Sequence variants of a nanobody against a PqqD family protein

The target is a PqqD family protein from Sporanaerobacter acetigenes; the chain used here may be one domain of it.
Target sequence: MLNRKIKLIEDFQIKKENDVFIIINSLNNNLLVTNEIGKLILDNREKTIKDIIEIIHQQFENVDVEEIQKDTLEFIEECQKKGVITIE
Starting nanobody sequence, the first baseline: EVQLVESGGGVVQPGGSLRLSCAASGSISSIYDMAWYRQAPGKQRELVALISSGGSTKSADSVKGRFTISRVNAKDTVYLQMNSLRPEDTALYYCYMMQEVSFILYPYWGQGTLVTVSS
Interface structures are generated by a model and binding effects are predicted by scoring them; nothing here is measured.

The first variant combines two CDR3 substitutions, S102->A and I104->V (binder residues are counted sequentially along the chain shown, not by an antibody scheme). In the baseline, S102 hydrogen-bonds to D71 and E74 on a target helix and also lies against D71. I104 sits against L32 on a strand and F75 and E78 on the helix. In silico, S102->A with I104->V should not alter affinity for the target, so the baseline stays as it is. A102 gives up both hydrogen bonds but still touches D71 and E74, while V104 keeps all three of I104's contacts. Y32 in CDR1 also loses its hydrogen bond to the target's E36. A plausible reading is that the small and hydrophobic contacts that remain make up for the lost polar ones.

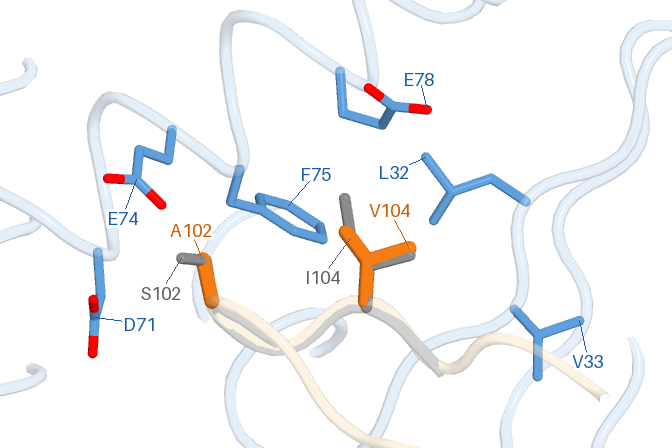
Close-up of S102->A and I104->V, with the old side chains in gray, the new ones in orange and target residues, including L32, D71, E74, F75 and E78, in blue. Only one of the repeated predictions is pictured each time, with dashes for its possible hydrogen bonds; a bond that most other predictions lack is treated as absent in the text.

The second variant carries L50->I in CDR2 and L105->M in CDR3. L50 has no lasting contact with the target. L105 lies against V20, V33 and T34 on the target's strands, and its backbone pairs with the backbone of V33 through a hydrogen bond. Model output for L50->I with L105->M: unaltered binding to the target, and the baseline is kept. I50 remains without a steady contact. M105 retains every contact of L105 and adds N35, although the Y32 hydrogen bond to E36 is again absent. Methionine is about as large and hydrophobic as leucine, which probably explains why the strand surface accepts it.

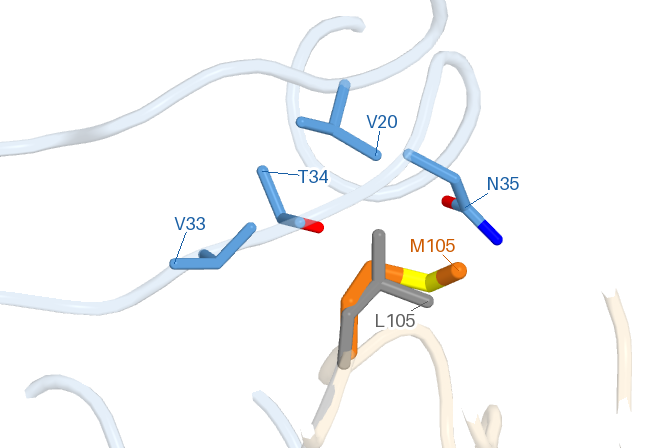
Close-up of L105->M, with target residues V20, V33, T34 and N35 drawn.

The third variant changes F103->T and Y106->E, both in CDR3. F103 places its ring against I37, I41, D71 and F75, between two target helices, while its backbone hydrogen-bonds to T34 and to the backbone of N35. Y106 makes only a marginal contact with E78. Applied to this binder, F103->T with Y106->E is predicted to be strongly detrimental to binding the target, and the baseline stands. The model finds no placement reliable enough to list contacts for either new residue. Threonine is much smaller than phenylalanine and has no ring, so it probably cannot fill the same hydrophobic site; the share owed to E106, a negative charge introduced near E78, cannot be separated.

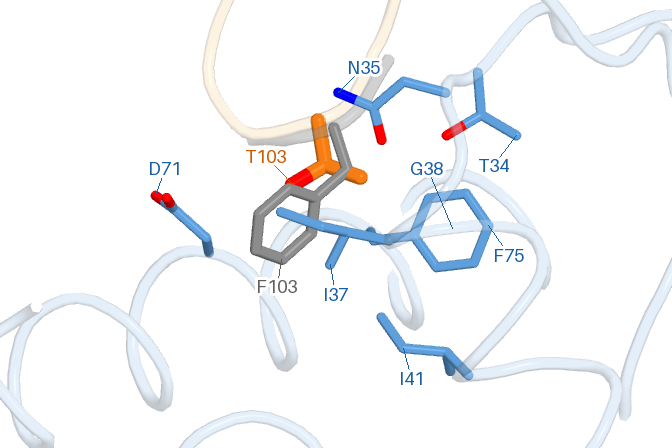
Close-up of F103->T, with target residues including T34, N35, I37, I41, D71 and F75 drawn.

The next variant pairs S53->Y in CDR2 with L105->Q in CDR3. S53 has no steady target contact in the baseline, whereas L105 covers V20, V33 and T34 and holds its backbone pairing with V33. Versus the baseline, the S53->Y and L105->Q variant is probably the weaker binder, and it is set aside. Y53 finds no steady contact either. Q105 keeps the backbone hydrogen bond but touches only V33 with its side chain. A new hydrogen bond from the binder's E100 to N35 appears, and the one from Y32 to E36 is lost. The likely reason is that a polar amide is a poor match for the hydrophobic strand surface.

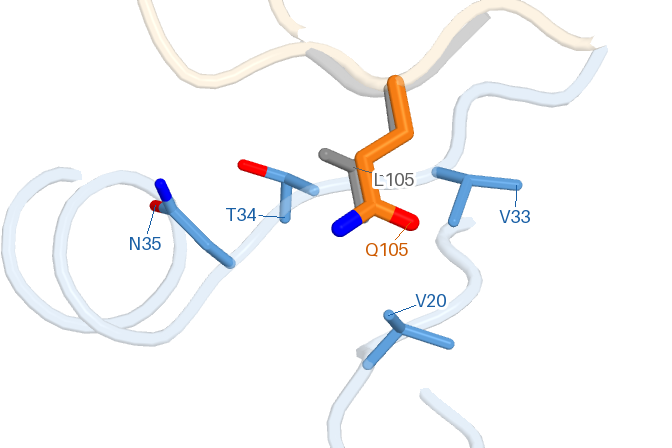
Close-up of L105->Q, with target residues V20, V33, T34 and N35 drawn.

Another variant puts glycine at two neighboring CDR3 positions, S102->G and F103->G. The baseline S102 hydrogen-bonds to D71 and E74, and F103 supplies the ring set against I37, I41, D71 and F75. Carrying S102->G and F103->G, the binder is predicted to attach to the target far less firmly, and the baseline is unchanged. No dependable placement emerges for G102 or G103. Glycine has no side chain, so the simplest inference is that the aromatic contact disappears along with the serine's polar ones; how the loss divides between the two positions is unknown.

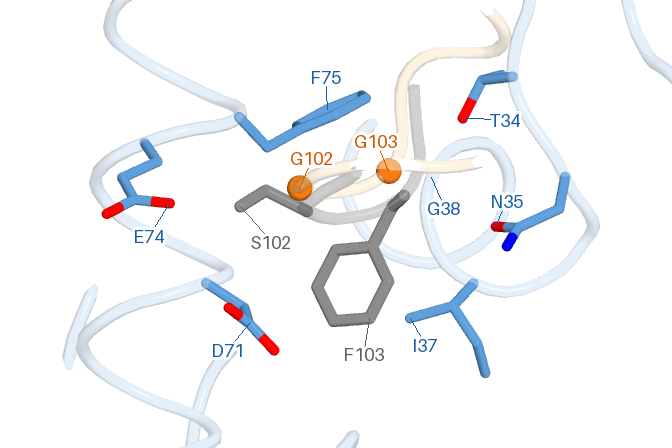
Close-up of S102->G and F103->G, laid onto the earlier design's pose, with target residues including I37, D71, E74 and F75 drawn.

The sixth variant joins Y32->N in CDR1 to L105->W in CDR3. Y32 rests against N35 in a target loop and hydrogen-bonds to E36 at the helix beside it; L105 occupies the V20, V33 and T34 surface. With Y32->N and L105->W, this binder is predicted to grip the target much worse, and the baseline is retained. Neither N32 nor W105 is placed with enough confidence to describe its contacts. N32 loses the aromatic ring, and W105 is considerably bulkier than leucine; either change could be responsible, and the pair does not say which.

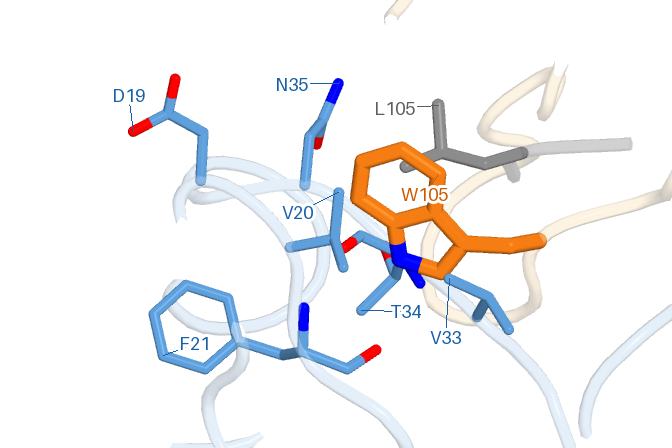
Close-up of L105->W, laid onto the earlier design's pose, with target residues including V20, V33, T34 and N35 drawn.

The seventh variant brings back S102->A, this time with S52->T in CDR2. S52 has no steady contact, and S102 has its hydrogen bonds to D71 and E74. In silico, S52->T with S102->A should not alter affinity for the target, so the baseline remains. T52 comes only marginally close to D19, and A102 again touches D71 and E74 without hydrogen bonds. Y32 loses its bond to E36 here too. As in the first variant, the small nonpolar residue at 102 appears to be tolerated.

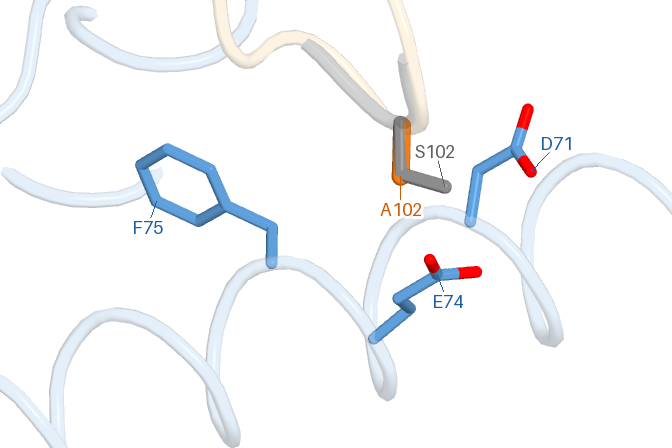
Close-up of S102->A, with target residues D71, E74 and F75 drawn.

The eighth variant combines S30->R in CDR1 with F103->Y in CDR3. S30 has no steady target contact, and F103 is the ring seated against I37, I41, D71 and F75. Model output for S30->R with F103->Y: improved binding to the target. Both substitutions are carried forward, and this variant becomes the baseline. R30 forms a salt bridge with E36. Y103 keeps all the contacts of F103, including both backbone hydrogen bonds, and adds T72. Y32 now hydrogen-bonds to N35 instead of E36, while S53 and the backbone of G54 each gain a hydrogen bond to D19. Opposite charges at 30 and a retained aromatic ring at 103 both fit the prediction, but the two effects are not isolated.

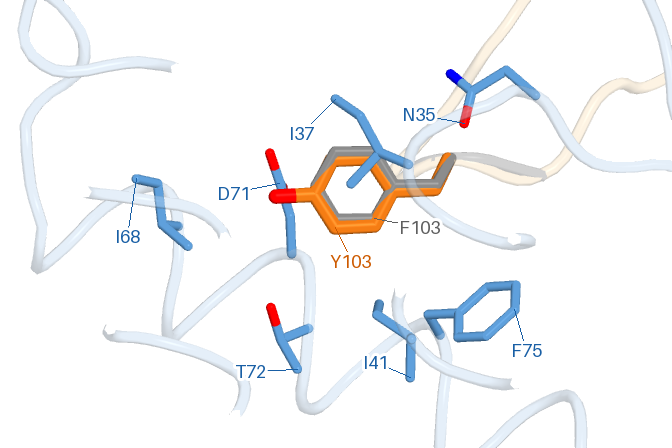
Close-up of F103->Y, with target residues including N35, I37, I41, D71, T72 and F75 drawn.

On the new baseline, a variant carries Y32->M and S102->I. Y32 now lies against V20 and N35 and hydrogen-bonds to N35; S102 bonds to D71 and E74 and touches both. Applied to this binder, Y32->M with S102->I is predicted to be strongly detrimental to binding the target, and the baseline holds. M32 has no steady contact left. I102 touches D71, E74 and F75 but cannot hydrogen-bond through its side chain. The D19 hydrogen bonds of S53 and G54 also vanish, as does Y103's contact with T72, while E100 gains a hydrogen bond to N35. Loss of the tyrosine's ring and hydroxyl is a likely contributor, though I102 may share the blame.

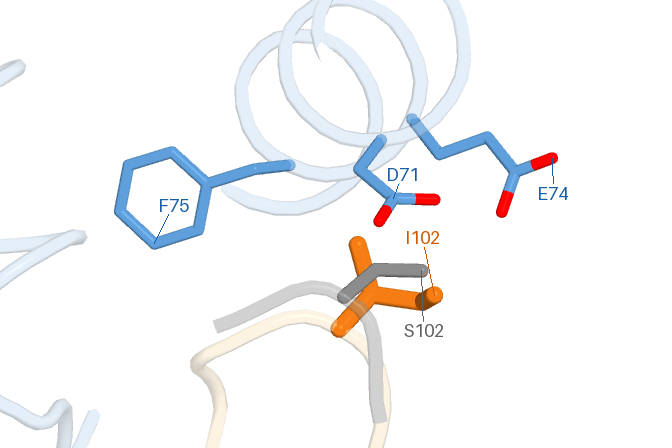
Close-up of S102->I, with target residues D71, E74 and F75 drawn.

The tenth variant changes L105->K and Y106->W. L105 still covers V20, V33 and T34, with its backbone paired to V33, and Y106 still has only a slight contact with E78. Versus the baseline, the L105->K and Y106->W variant is probably a far weaker binder, and it is not adopted. Neither new residue has a dependable placement. A charged lysine is a poor substitute for leucine against hydrophobic V20 and V33, which may account for much of the drop, although W106 is not excluded as a cause.

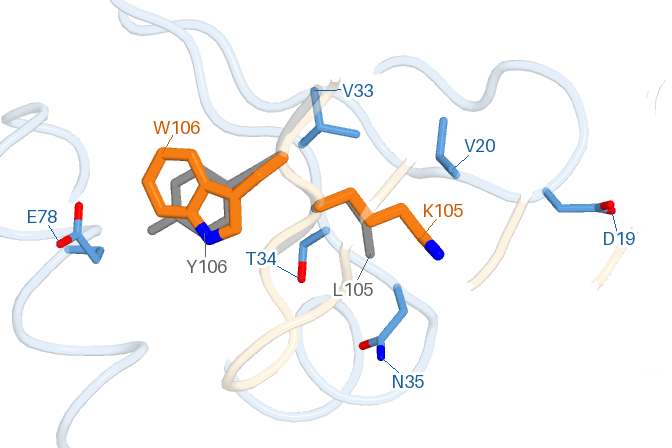
Close-up of L105->K and Y106->W, with target residues including V20, V33, T34 and E78 drawn.

The eleventh variant substitutes Y103->V and I104->K. Y103 sets its ring against I37, I41, D71, T72 and F75; I104 lies against L32, F75 and E78. Carrying Y103->V and I104->K, the binder is predicted to attach to the target far less firmly, so the baseline is kept. The model gives no trustworthy contacts for V103 or K104. Valine lacks the ring, and lysine brings a charge to a partly hydrophobic site; K104 could in principle attract E78, but any such benefit does not rescue the pair.

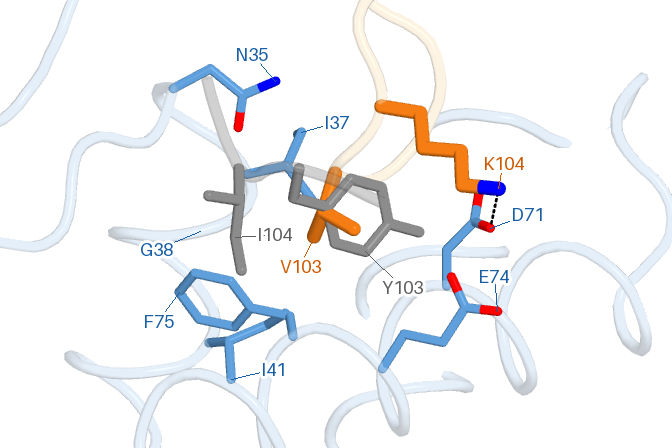
Close-up of Y103->V and I104->K, with target residues including I37, I41, D71, E74 and F75 drawn.

The twelfth variant makes two modest-looking changes, S102->N and Y106->F. S102 has its polar contacts with D71 and E74, and Y106 its marginal one with E78. With S102->N and Y106->F, this binder is predicted to grip the target much worse, and the baseline is unchanged. No reliable contacts are available for N102 or F106. Asparagine is larger than serine and F106 lacks the tyrosine's hydroxyl, but neither fact clearly explains so large a fall.

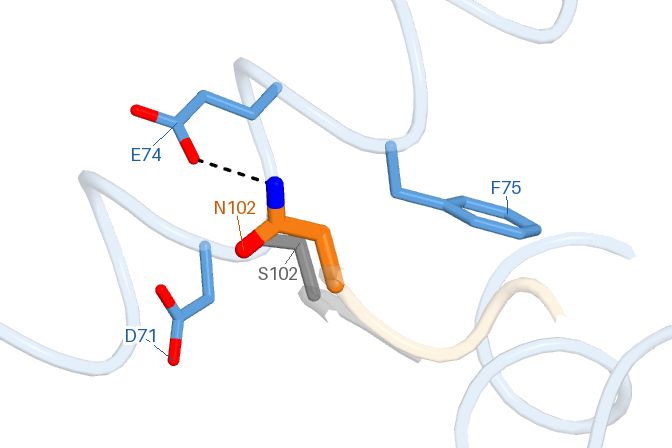
Close-up of S102->N, with target residues D71, E74 and F75 drawn.

The thirteenth variant pairs S52->D in CDR2 with L105->A in CDR3. In this baseline S52 touches N18 and hydrogen-bonds to D19, both in a target loop, and L105 covers V20, V33 and T34. In silico, S52->D with L105->A should lower affinity for the target, and the baseline stays. D52 retains only a faint contact with N18. A105 keeps the backbone hydrogen bond to V33 but no longer reaches V20 or T34. E100 gains a hydrogen bond to N35, and G54 loses its own to D19. Alanine is probably too small to cover the strand surface, and an acidic residue beside D19 is unlikely to help.

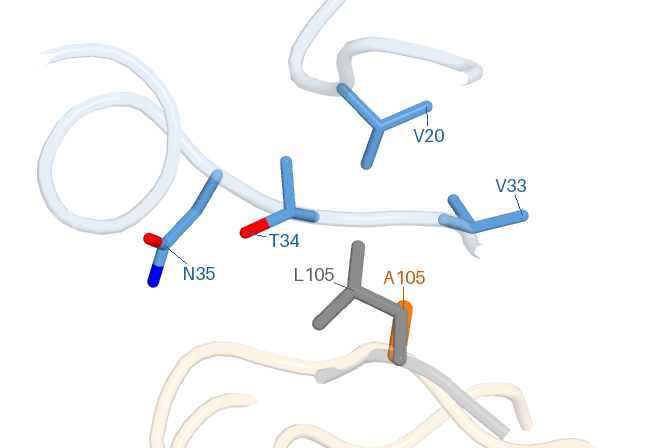
Close-up of L105->A, with target residues V20, V33, T34 and N35 drawn.

The fourteenth variant carries S102->V and Y106->E. S102 hydrogen-bonds to D71 and E74, and Y106 scarcely meets E78. Model output for S102->V with Y106->E: impaired binding to the target, and the baseline is retained. V102 still touches D71 and E74 but without hydrogen bonds. E106 forms a salt bridge with K82 yet sits near the equally negative E78. Y32 shifts from N35 to D19, and Y103 loses T72. The mixed charges around E106 may cancel much of the salt bridge's value, but the contribution of V102 remains open.

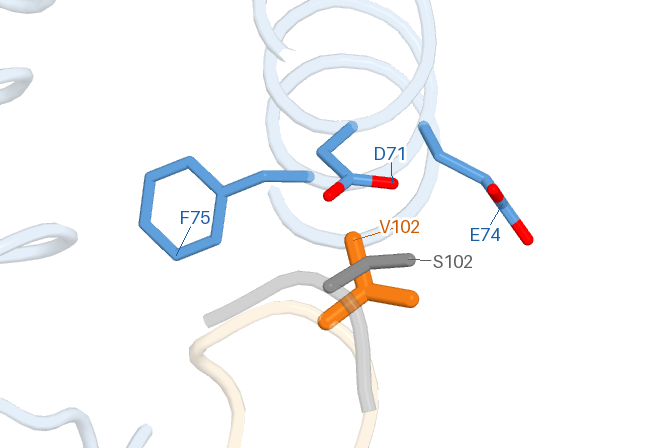
Close-up of S102->V, with target residues D71, E74 and F75 drawn.

The fifteenth variant combines M98->L with I104->V, both in CDR3. M98 makes only slight contact with V20 and V33, and I104 lies against L32, F75 and E78. Applied to this binder, M98->L with I104->V is predicted to be beneficial for binding the target. Both substitutions are carried forward, and the baseline moves to this variant. L98 and V104 show the same target contacts as the residues they replace, so the contacts do not explain the gain. All that can be said is that both positions stay hydrophobic.

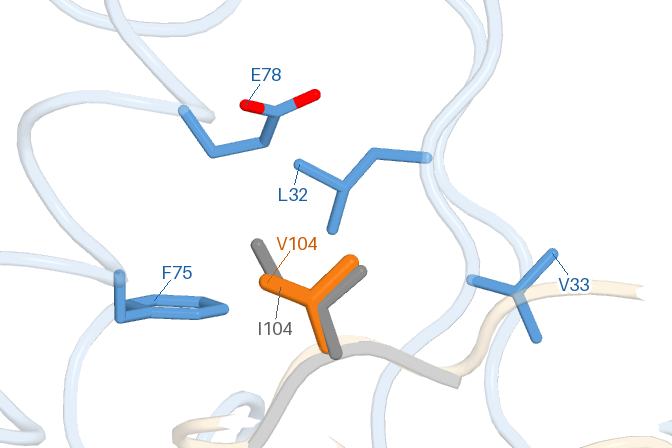
Close-up of I104->V, with target residues L32, V33, F75 and E78 drawn.

The sixteenth variant joins S52->D to S102->K. S52 now touches N18 only, and S102 keeps its hydrogen bonds to D71 and E74. Versus the baseline, the S52->D and S102->K variant is probably the weaker binder, and the baseline stands. D52 still touches N18 but lies near D19, which has the same charge. K102 forms a salt bridge with E74 while sitting close to the positive K70. Repulsion at both sites is a reasonable inference for why the new salt bridge brings no net benefit.

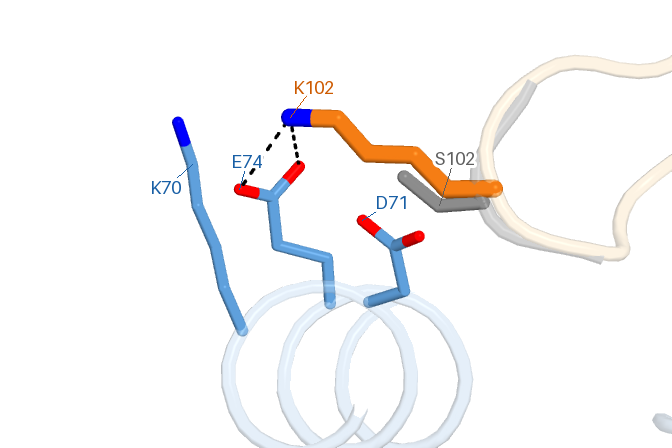
Close-up of S102->K, with target residues K70, D71 and E74 drawn.

The best design is therefore the fifteenth variant, which differs from the start by S30->R, M98->L, F103->Y and I104->V. It is predicted to bind far better than the starting design, with moderate confidence in its modeled interface. The R30 salt bridge to E36 is not among the contacts of this final model, so its lasting role is uncertain.
Final nanobody sequence: EVQLVESGGGVVQPGGSLRLSCAASGSISRIYDMAWYRQAPGKQRELVALISSGGSTKSADSVKGRFTISRVNAKDTVYLQMNSLRPEDTALYYCYMLQEVSYVLYPYWGQGTLVTVSS

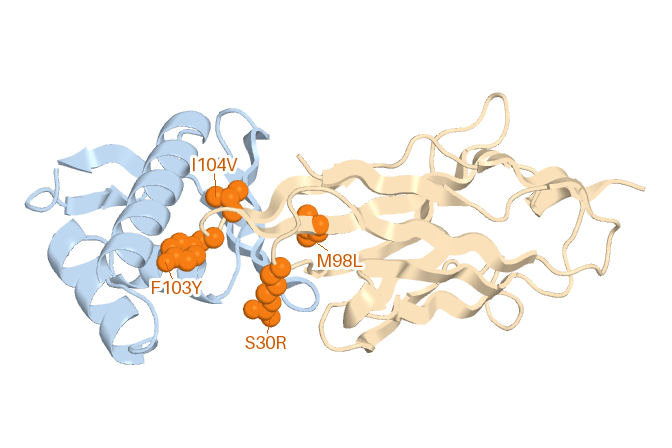
The whole final complex, with the target in pale blue, the binder in pale orange and the side chains that differ from the start as orange spheres.

Taken together, the predictions favor a binder that meets this target mainly through CDR3 residues 102 to 105, with support from Y32. Position 103 favors a large aromatic side chain against I37, I41, D71 and F75; tyrosine appears in the improved design, while threonine, glycine and valine all occur in much weaker variants. Position 105 favors a medium-sized, flexible hydrophobic residue over V20, V33 and T34: leucine or methionine serves, whereas glutamine, lysine, alanine and tryptophan each accompany a loss. Position 104 accepts isoleucine or valine, and lysine there is best avoided. At 102, serine or alanine suits the acidic D71 and E74; glycine, asparagine, isoleucine, valine and lysine all coincide with weaker predictions, but always beside another substitution. Y32 is best kept, since both replacements fall in much weaker pairs, and the same caution covers Y106 despite its slight contact. Near D19, the predictions favor leaving S52 uncharged, as aspartate appears only in weaker variants. A positive residue at 30 is a reasonable choice near E36, though its benefit is never separated from that of Y103.